# Substitutions in a nanobody against glyceraldehyde-3-phosphate dehydrogenase

The surface this nanobody covered combined a helix, hydrophobic strand residues and several loops. It belonged to glyceraldehyde-3-phosphate dehydrogenase from Euryarchaeota, possibly just one domain of the enzyme. All structures and changes in binding described here were computed, not measured.

Target sequence: MLSVGVNGYGTIGKRVADAVVAQPDMELVGVAKTRPNYEAERAVKNGYPLYAAIEERAEKFDAAGIELAGLVEELVDEADVMVDATPSGIGAENKSLYDEYDTPALYQGGEDADLVDTSFNAVSYTHL

Starting nanobody: EVQLVESGGGLVQAGGSLRLSCVASGITVSKQILAWYRQPPGNERDWVATIFPDRLSYADSVKGRFTVSRDNAKNTLYLQMNSLEPEDTATYYCWDLFKMIWGQGTLVTVSS

Predicted structure:
Amino acid sequence: MLSVGVNGYGTIGKRVADAVVAQPDMELVGVAKTRPNYEAERAVKNGYPLYAAIEERAEKFDAAGIELAGLVEELVDEADVMVDATPSGIGAENKSLYDEYDTPALYQGGEDADLVDTSFNAVSYTHL
Amino acid sequence: EVQLVESGGGLVQAGGSLRLSCVASGITVSKQILAWYRQPPGNERDWVATIFPDRLSYADSVKGRFTVSRDNAKNTLYLQMNSLEPEDTATYYCWDLFKMIWGQGTLVTVSS
């Protein structure tokens, strides 16, 4: 059983999370978001554990009535592999986070090809 | 455009072997999570095997008999099927988890 964390829950992050849940050999640990928006609410309503990607913003989720399972560092620490579905340019910063926990990462967001030479590259996405 | 094309299916006697191929375009197989599924006649699709960047996973019914691999130079995923049984008769599909795309399938028939 492979445990998977998804950083980002836009169009691609949702598709990846749903696909992970459908796989018999995988378990979704949770998804991470930076803001308490409609996408974050949808993740919780789908039953996915939600993690705050920016610690300083965690209280904003509580103020919006959105339940958090923890911070993104906890998600990364628990997962066997991360799928990064964050907007272009953010995946490179997240690489440092994943490397700190020695967690392999696959990049499905808008990660710049020059910054990710051994990981999955994804279709570029508009920033949110 | 992403495409997955399976081939290598056919008729084989019980105890025999086949190797299936899934040729990919529009993706790089070494940078994907890819899976084999099979659909027995009149039944649902069943998971067979998954290839991750750093590990492999198999359904219990095929462990020790089937081996998944890839050839990065040919952008191709393989399924080596040994010790085939009539219960392995199915249309075999490859699937890309991230793109949510199936191939058209290749039929494997195992006769007793």
């Amino acid at each position: 059983m492979l445990s998977v964390g998804v950083n980002g829950y836009g169009t691609i992050g949702k598709r990846v999370a749903d696909a992970v849940v459908a796989q018999p050999d995988m378990e979704l640990v949770g998804v991470a978001k930076t803001r308490p928006n409609y996408e974050a609410e949808r993740a919780v309503k789908n039953g996915y554990p939600l993690y705050a990607a920016i610690e300083e913003r965690a209280e904003k989720f509580d103020a919006a009535g959105i339940e958090l399972a923890g911070l993104v560092e906890e998600l990364v620490d628990e997962a066997d592999v991360m799928v990064d579905a964050t907007p272009s340019g953010i995946g490179a910063e997240n690489k440092s986070l994943y490397d700190e926990y020695d967690t392999p990462a696959l990049y499905q967001g808008g990660e710049d090809a020059d910054l990710v030479d051994t990981s999955f590259n994804a279709v570029s996405y508009t920033h949110l | 455009e992403v495409q997955l094309v399976e081939s290598g299916g056919g008729l084989v006697q019980a105890g025999g072997s086949l190797r299936l191929s899934c040729v990919a375009s529009g993706i790089t197989v070494s940078k994907q999570i890819l899976a084999w599924y099979r659909q027995p006649p009149g039944n649902e699709r069943d998971w067979v095997a998954t290839i991750f960047p750093d590990r492999l996973s198999y359904a219990d019914s095929v462990k020790g008999r089937f081996t998944v691999s890839r050839d990065n130079a040919k952008n191709t995923l393989y399924l080596q099927m040994n010790s085939l049984e009539p219960e392995d008769t199915a249309t075999y599909y490859c699937w890309d988890l991230f793109k949510m795309i199936w191939g058209q399938g290749t039929l494997v028939t195992v006769s007793s």

Residues are numbered sequentially along each chain, not by an antibody scheme. Each trial altered the best design so far, the incumbent, and was compared with it.

## Trial 1: R55Y

Arg55, in the nanobody's CDR2, packed against target Leu2. Tyrosine scored far above it and was carried forward. In a shifted pose, Tyr55 lay against target Met1, Leu2 and Asp25 and hydrogen-bonded to Asp25, including its backbone. The ring probably suited the greasy chain terminus, while the hydroxyl served the polar loop beside it.

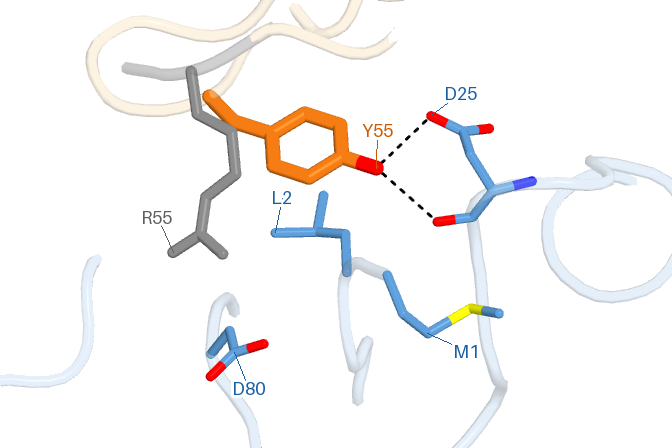
R55Y near target Met1, Leu2 and Asp25, with the old side chain gray, the new one orange and target residues blue. In every panel, a dashed line is a polar contact in that particular model; some don't hold up in repeat predictions, and the text doesn't count them.

## Trial 2: K31E

Lys31 in CDR1 only grazed target Leu106 in the incumbent. Reversing its charge was computed to be unfavorable. Glu31 made equally little contact, but the pose moved and nanobody Tyr55 lost its packing on target Met1 and Asp25. Contacts at position 31 did not explain the result.

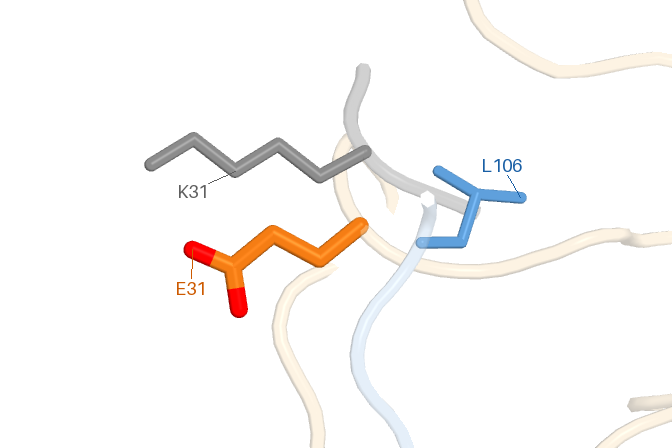
K31E beside target Leu106.

## Trial 3: F98M

Phe98 in CDR3 packed on target Val16, Val83, Leu106 and Gln108, with a backbone hydrogen bond to Gln108. Methionine was expected to reduce affinity sharply. The pose shifted, and Met98 kept only the packing on Leu106 and Gln108. A flexible, unbranched chain may have held this hydrophobic patch poorly.

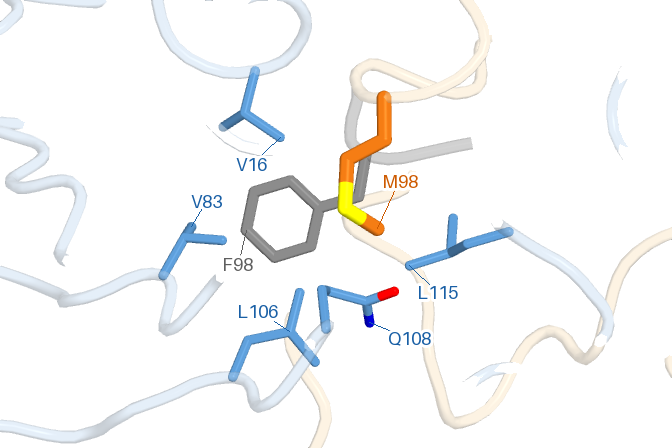
F98M among target Val16, Val83, Leu106 and Gln108.

## Trial 4: T50Y

Thr50 in CDR2 hydrogen-bonded to target Gln23 and Asp25. The tyrosine variant scored far below the incumbent, and its complex could not be modelled reliably. Although tyrosine retains a hydroxyl, it probably held that group too far out to reproduce threonine's bonds.

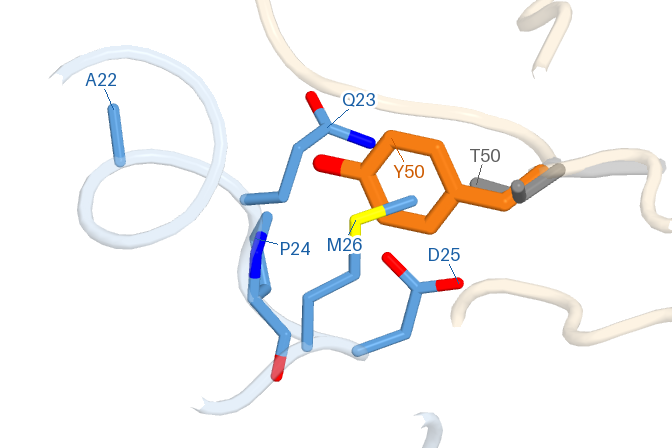
T50Y laid onto the incumbent's pose, near target Gln23, Pro24 and Asp25.

## Trial 5: Y55Q

Glutamine replaced nanobody Tyr55, which packed on target Met1, Leu2 and Asp25 and hydrogen-bonded to the last. The substitution was computed to be strongly unfavorable. Gln55 merely brushed Leu2 in an altered pose. Like the original arginine, it offered polar groups without a ring, suggesting that hydrogen-bonding capacity alone was insufficient.

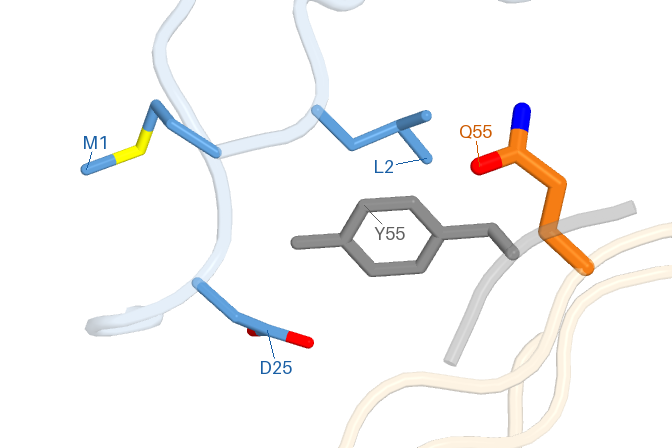
Y55Q beside target Met1, Leu2 and Asp25.

## Trial 6: M100Q

Met100 in CDR3 rested against target Arg15. With glutamine there, the design scored below the incumbent. Gln100 made only glancing contact with target Arg15 and Ala19, and the pose moved. A polar amide was probably a poor match for the nonpolar parts of these helix residues.

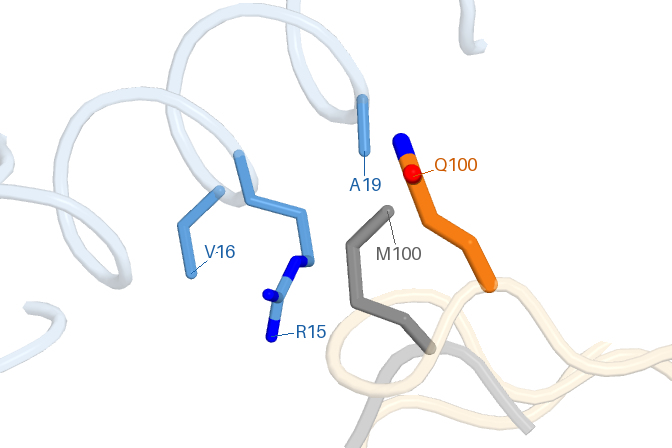
M100Q near target Arg15, Val16 and Ala19.

## Trial 7: T50I

Isoleucine took the place of nanobody Thr50, the hydrogen-bond partner of target Gln23 and Asp25. A large reduction in affinity was expected, and no dependable pose emerged. Isoleucine branches as threonine does but is larger and lacks the hydroxyl, so similar shape was apparently not enough.

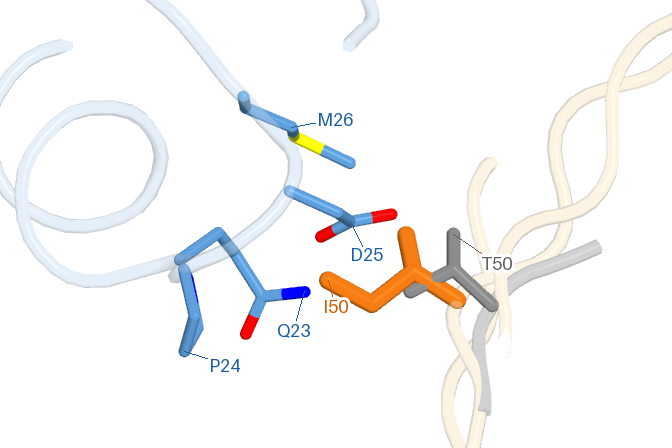
T50I laid onto the incumbent's pose, near target Gln23, Pro24 and Asp25.

## Trial 8: T50F

Nanobody Thr50, still bonded to target Gln23 and Asp25, was changed to phenylalanine. This was computed to be highly unfavorable, with the binding arrangement left uncertain. Together, the substitutions at this position suggested a need for a small polar side chain.

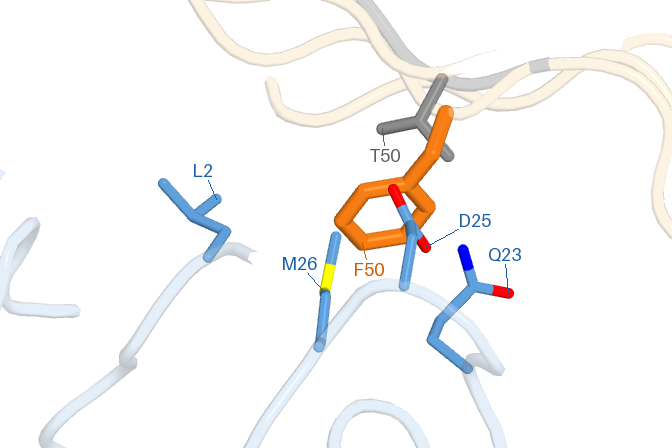
T50F laid onto the incumbent's pose, near target Gln23, Asp25 and Met26.

## Trial 9: K99F

Lys99 in CDR3 lay at the fringe of target Gln108 and Gly110. Phenylalanine was expected to enhance affinity, and this variant became the incumbent. Phe99 packed on target Gln108 and Gly109, while nanobody Trp95 gained contact with target Ala19 and Gln23. Glycine leaves its backbone exposed, which plausibly gave the flat ring somewhere to lie.

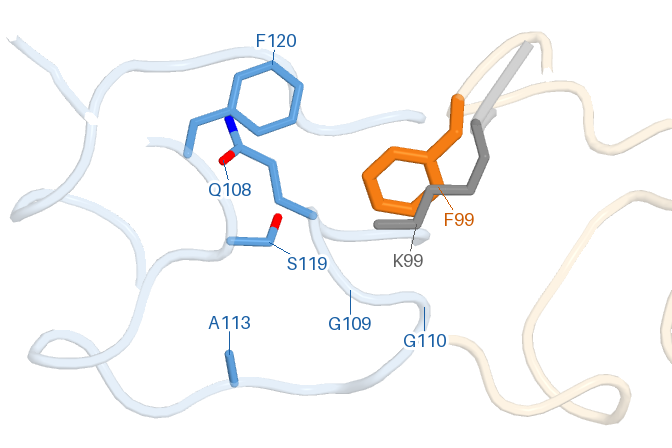
K99F near target Gln108, Gly109 and Gly110.

## Trial 10: F99L

Nanobody Phe99, lying on target Gln108 and Gly109, was exchanged for leucine. The variant scored below the incumbent. Leu99 lost that packing and only skimmed target Val123, implying that the site rewarded a flat ring more than hydrophobicity alone.

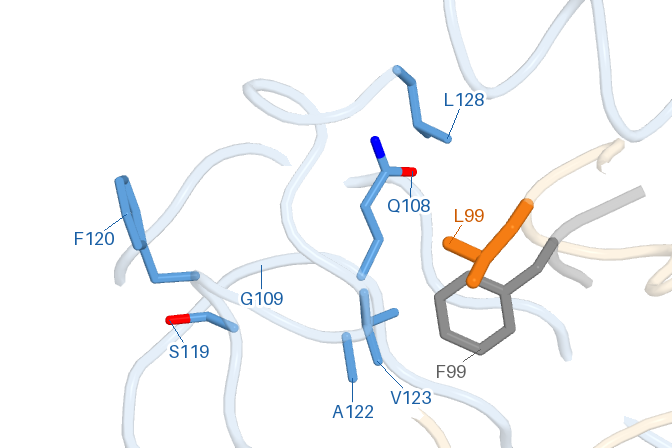
F99L near target Gln108, Gly109 and Val123.

## Trial 11: F99W

Tryptophan next replaced nanobody Phe99 against target Gln108 and Gly109. It scored about level with the incumbent, so phenylalanine stayed. Trp99 packed on Gln108 but not Gly109. Either aromatic seemed acceptable, with no evident return on the extra size.

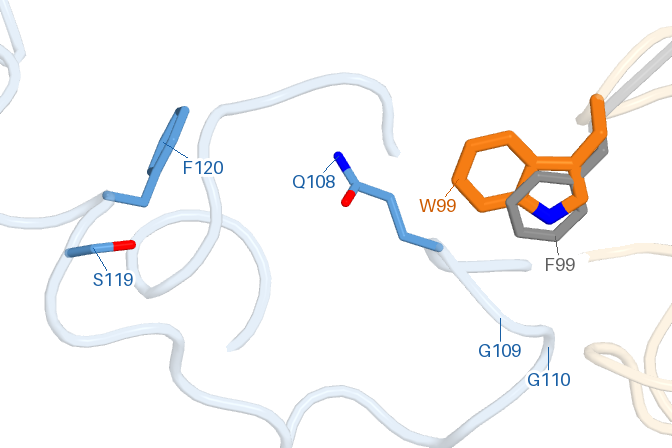
F99W near target Gln108 and Gly109.

## Trial 12: S57Y

Ser57 in CDR2 sat against target Asp25. Tyrosine was expected to reduce affinity greatly, and the model gave no trustworthy placement for the nanobody. The large ring may have crowded a loop already closely approached by nanobody Thr50 and Tyr55.

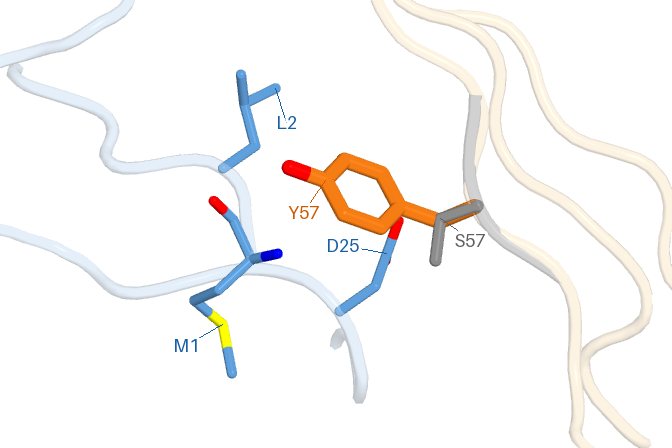
S57Y laid onto the incumbent's pose, near target Met1, Leu2 and Asp25.

## Trial 13: M100L

Nanobody Met100 now touched both Arg15 and Ala19 of the target. Substituting leucine was computed to be favorable, and it was kept. Leu100 packed only on Arg15, but nanobody Ile33, Tyr37 and Leu97 gained packing on target Val81, Gln23 and Met26, respectively, while Phe99 lost its packing on target Gln108. A compact nonpolar side chain may have let the surrounding interface settle better than methionine or glutamine did.

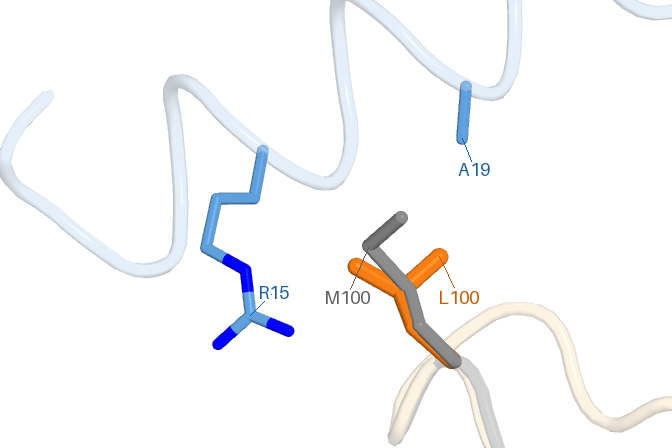
M100L beside target Arg15 and Ala19.

## Trial 14: F52M

Phe52 in CDR2 spanned target Val81, Pro104 and Leu106. The methionine variant scored below the incumbent. Met52 kept Val81 and reached target Leu2 but gave up Pro104 and Leu106. The broad ring probably bridged this hydrophobic surface better than a narrow chain.

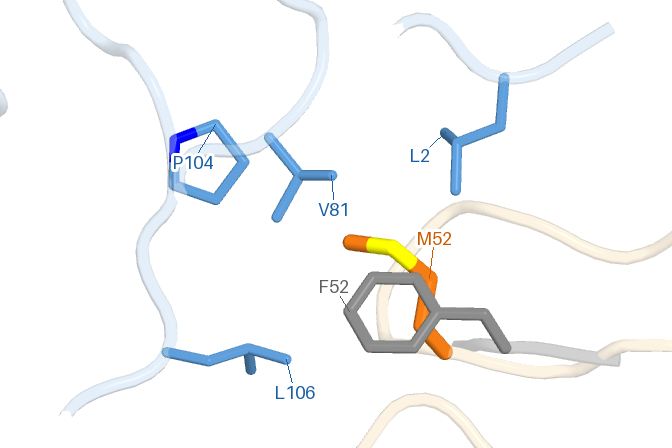
F52M among target Leu2, Val81, Pro104 and Leu106.

## Trial 15: P53R and F98L

Pro53 in CDR2, which had no consistent target contact, became arginine. At the same time, leucine replaced nanobody Phe98, then packed on target Val83, Leu106, Tyr107 and Gln108. The pair was expected to enhance affinity, and both were carried forward.

Arg53 reached target Pro104. Leu98 lost Val83 but retained the other packing and made a backbone hydrogen bond to Gln108. Arginine's long chain may have added useful contact, and branched leucine may have fitted where methionine had not. Neither was tested alone, so the credit could not be divided.

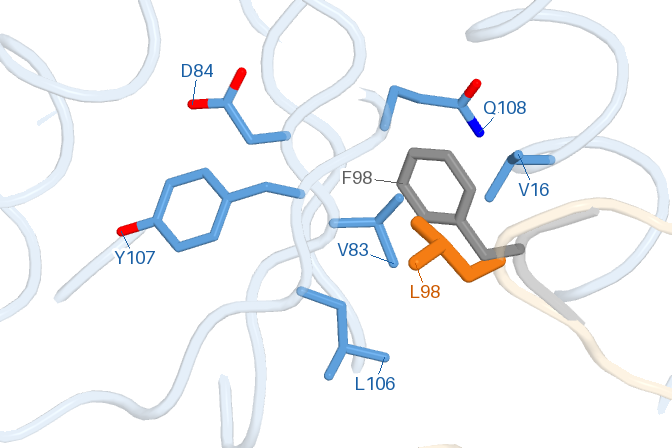
F98L among target Val83, Leu106, Tyr107 and Gln108.

## Trial 16: Q32N

Gln32 in CDR1 had marginal contact with target Leu106. Shortening it to asparagine was computed to be roughly neutral, and the incumbent stood. Asn32 remained just as peripheral, consistent with a position that contributed little through either amide.

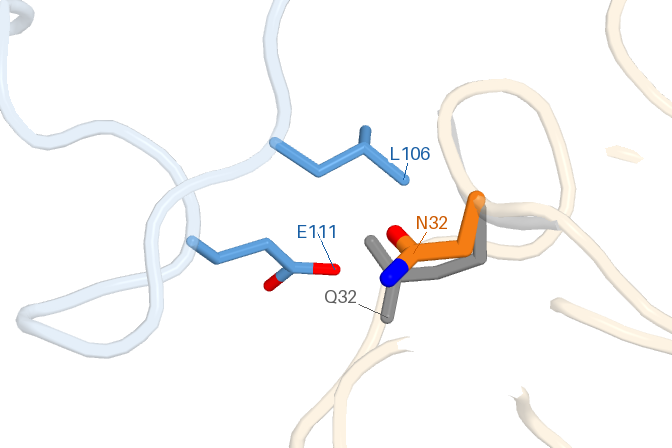
Q32N near target Leu106 and Glu111.

## The final design

The best design combined P53R, R55Y, F98L, K99F and M100L. It scored far above the starting nanobody, and its interface was predicted with confidence.

Final sequence: EVQLVESGGGLVQAGGSLRLSCVASGITVSKQILAWYRQPPGNERDWVATIFRDYLSYADSVKGRFTVSRDNAKNTLYLQMNSLEPEDTATYYCWDLLFLIWGQGTLVTVSS

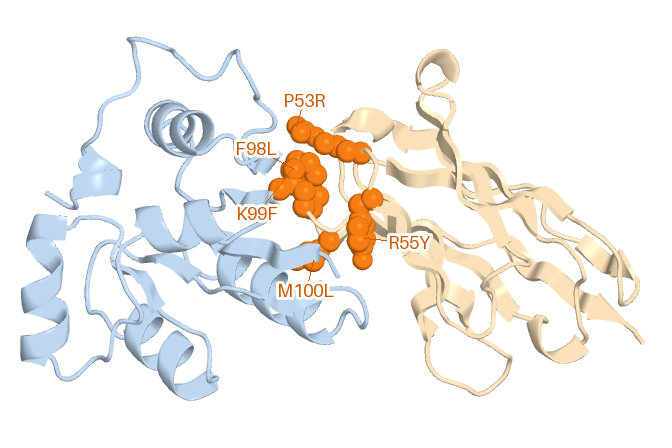
The whole final complex, with the target pale blue, the nanobody pale orange and side chains that differ from the start as orange spheres.

## What this target wants from a binder

Around the target's Gln23–Asp25 loop, the predictions favored small polar residues at nanobody positions 50 and 57, with Tyr55 joining hydrogen bonds at Asp25 to packing on target Met1 and Leu2. Framework Tyr37 and Trp47 also met this loop, though neither was varied.

Over the target's strands and neighboring loops, they favored phenylalanine at nanobody position 52, an aromatic ring at 99, and phenylalanine or leucine at 98, with leucine tested only alongside Arg53. Against target Arg15 in the helix, leucine was preferred at nanobody position 100. Nanobody Ile33, Trp95 and Leu97 supplied further packing but went untested.

The predictions argued most strongly against larger or nonpolar side chains at nanobody position 50, tyrosine at 57, loss of the ring at 55 and methionine at 98. They also disfavored glutamate at 31, methionine at 52, leucine at 99 and glutamine at 100.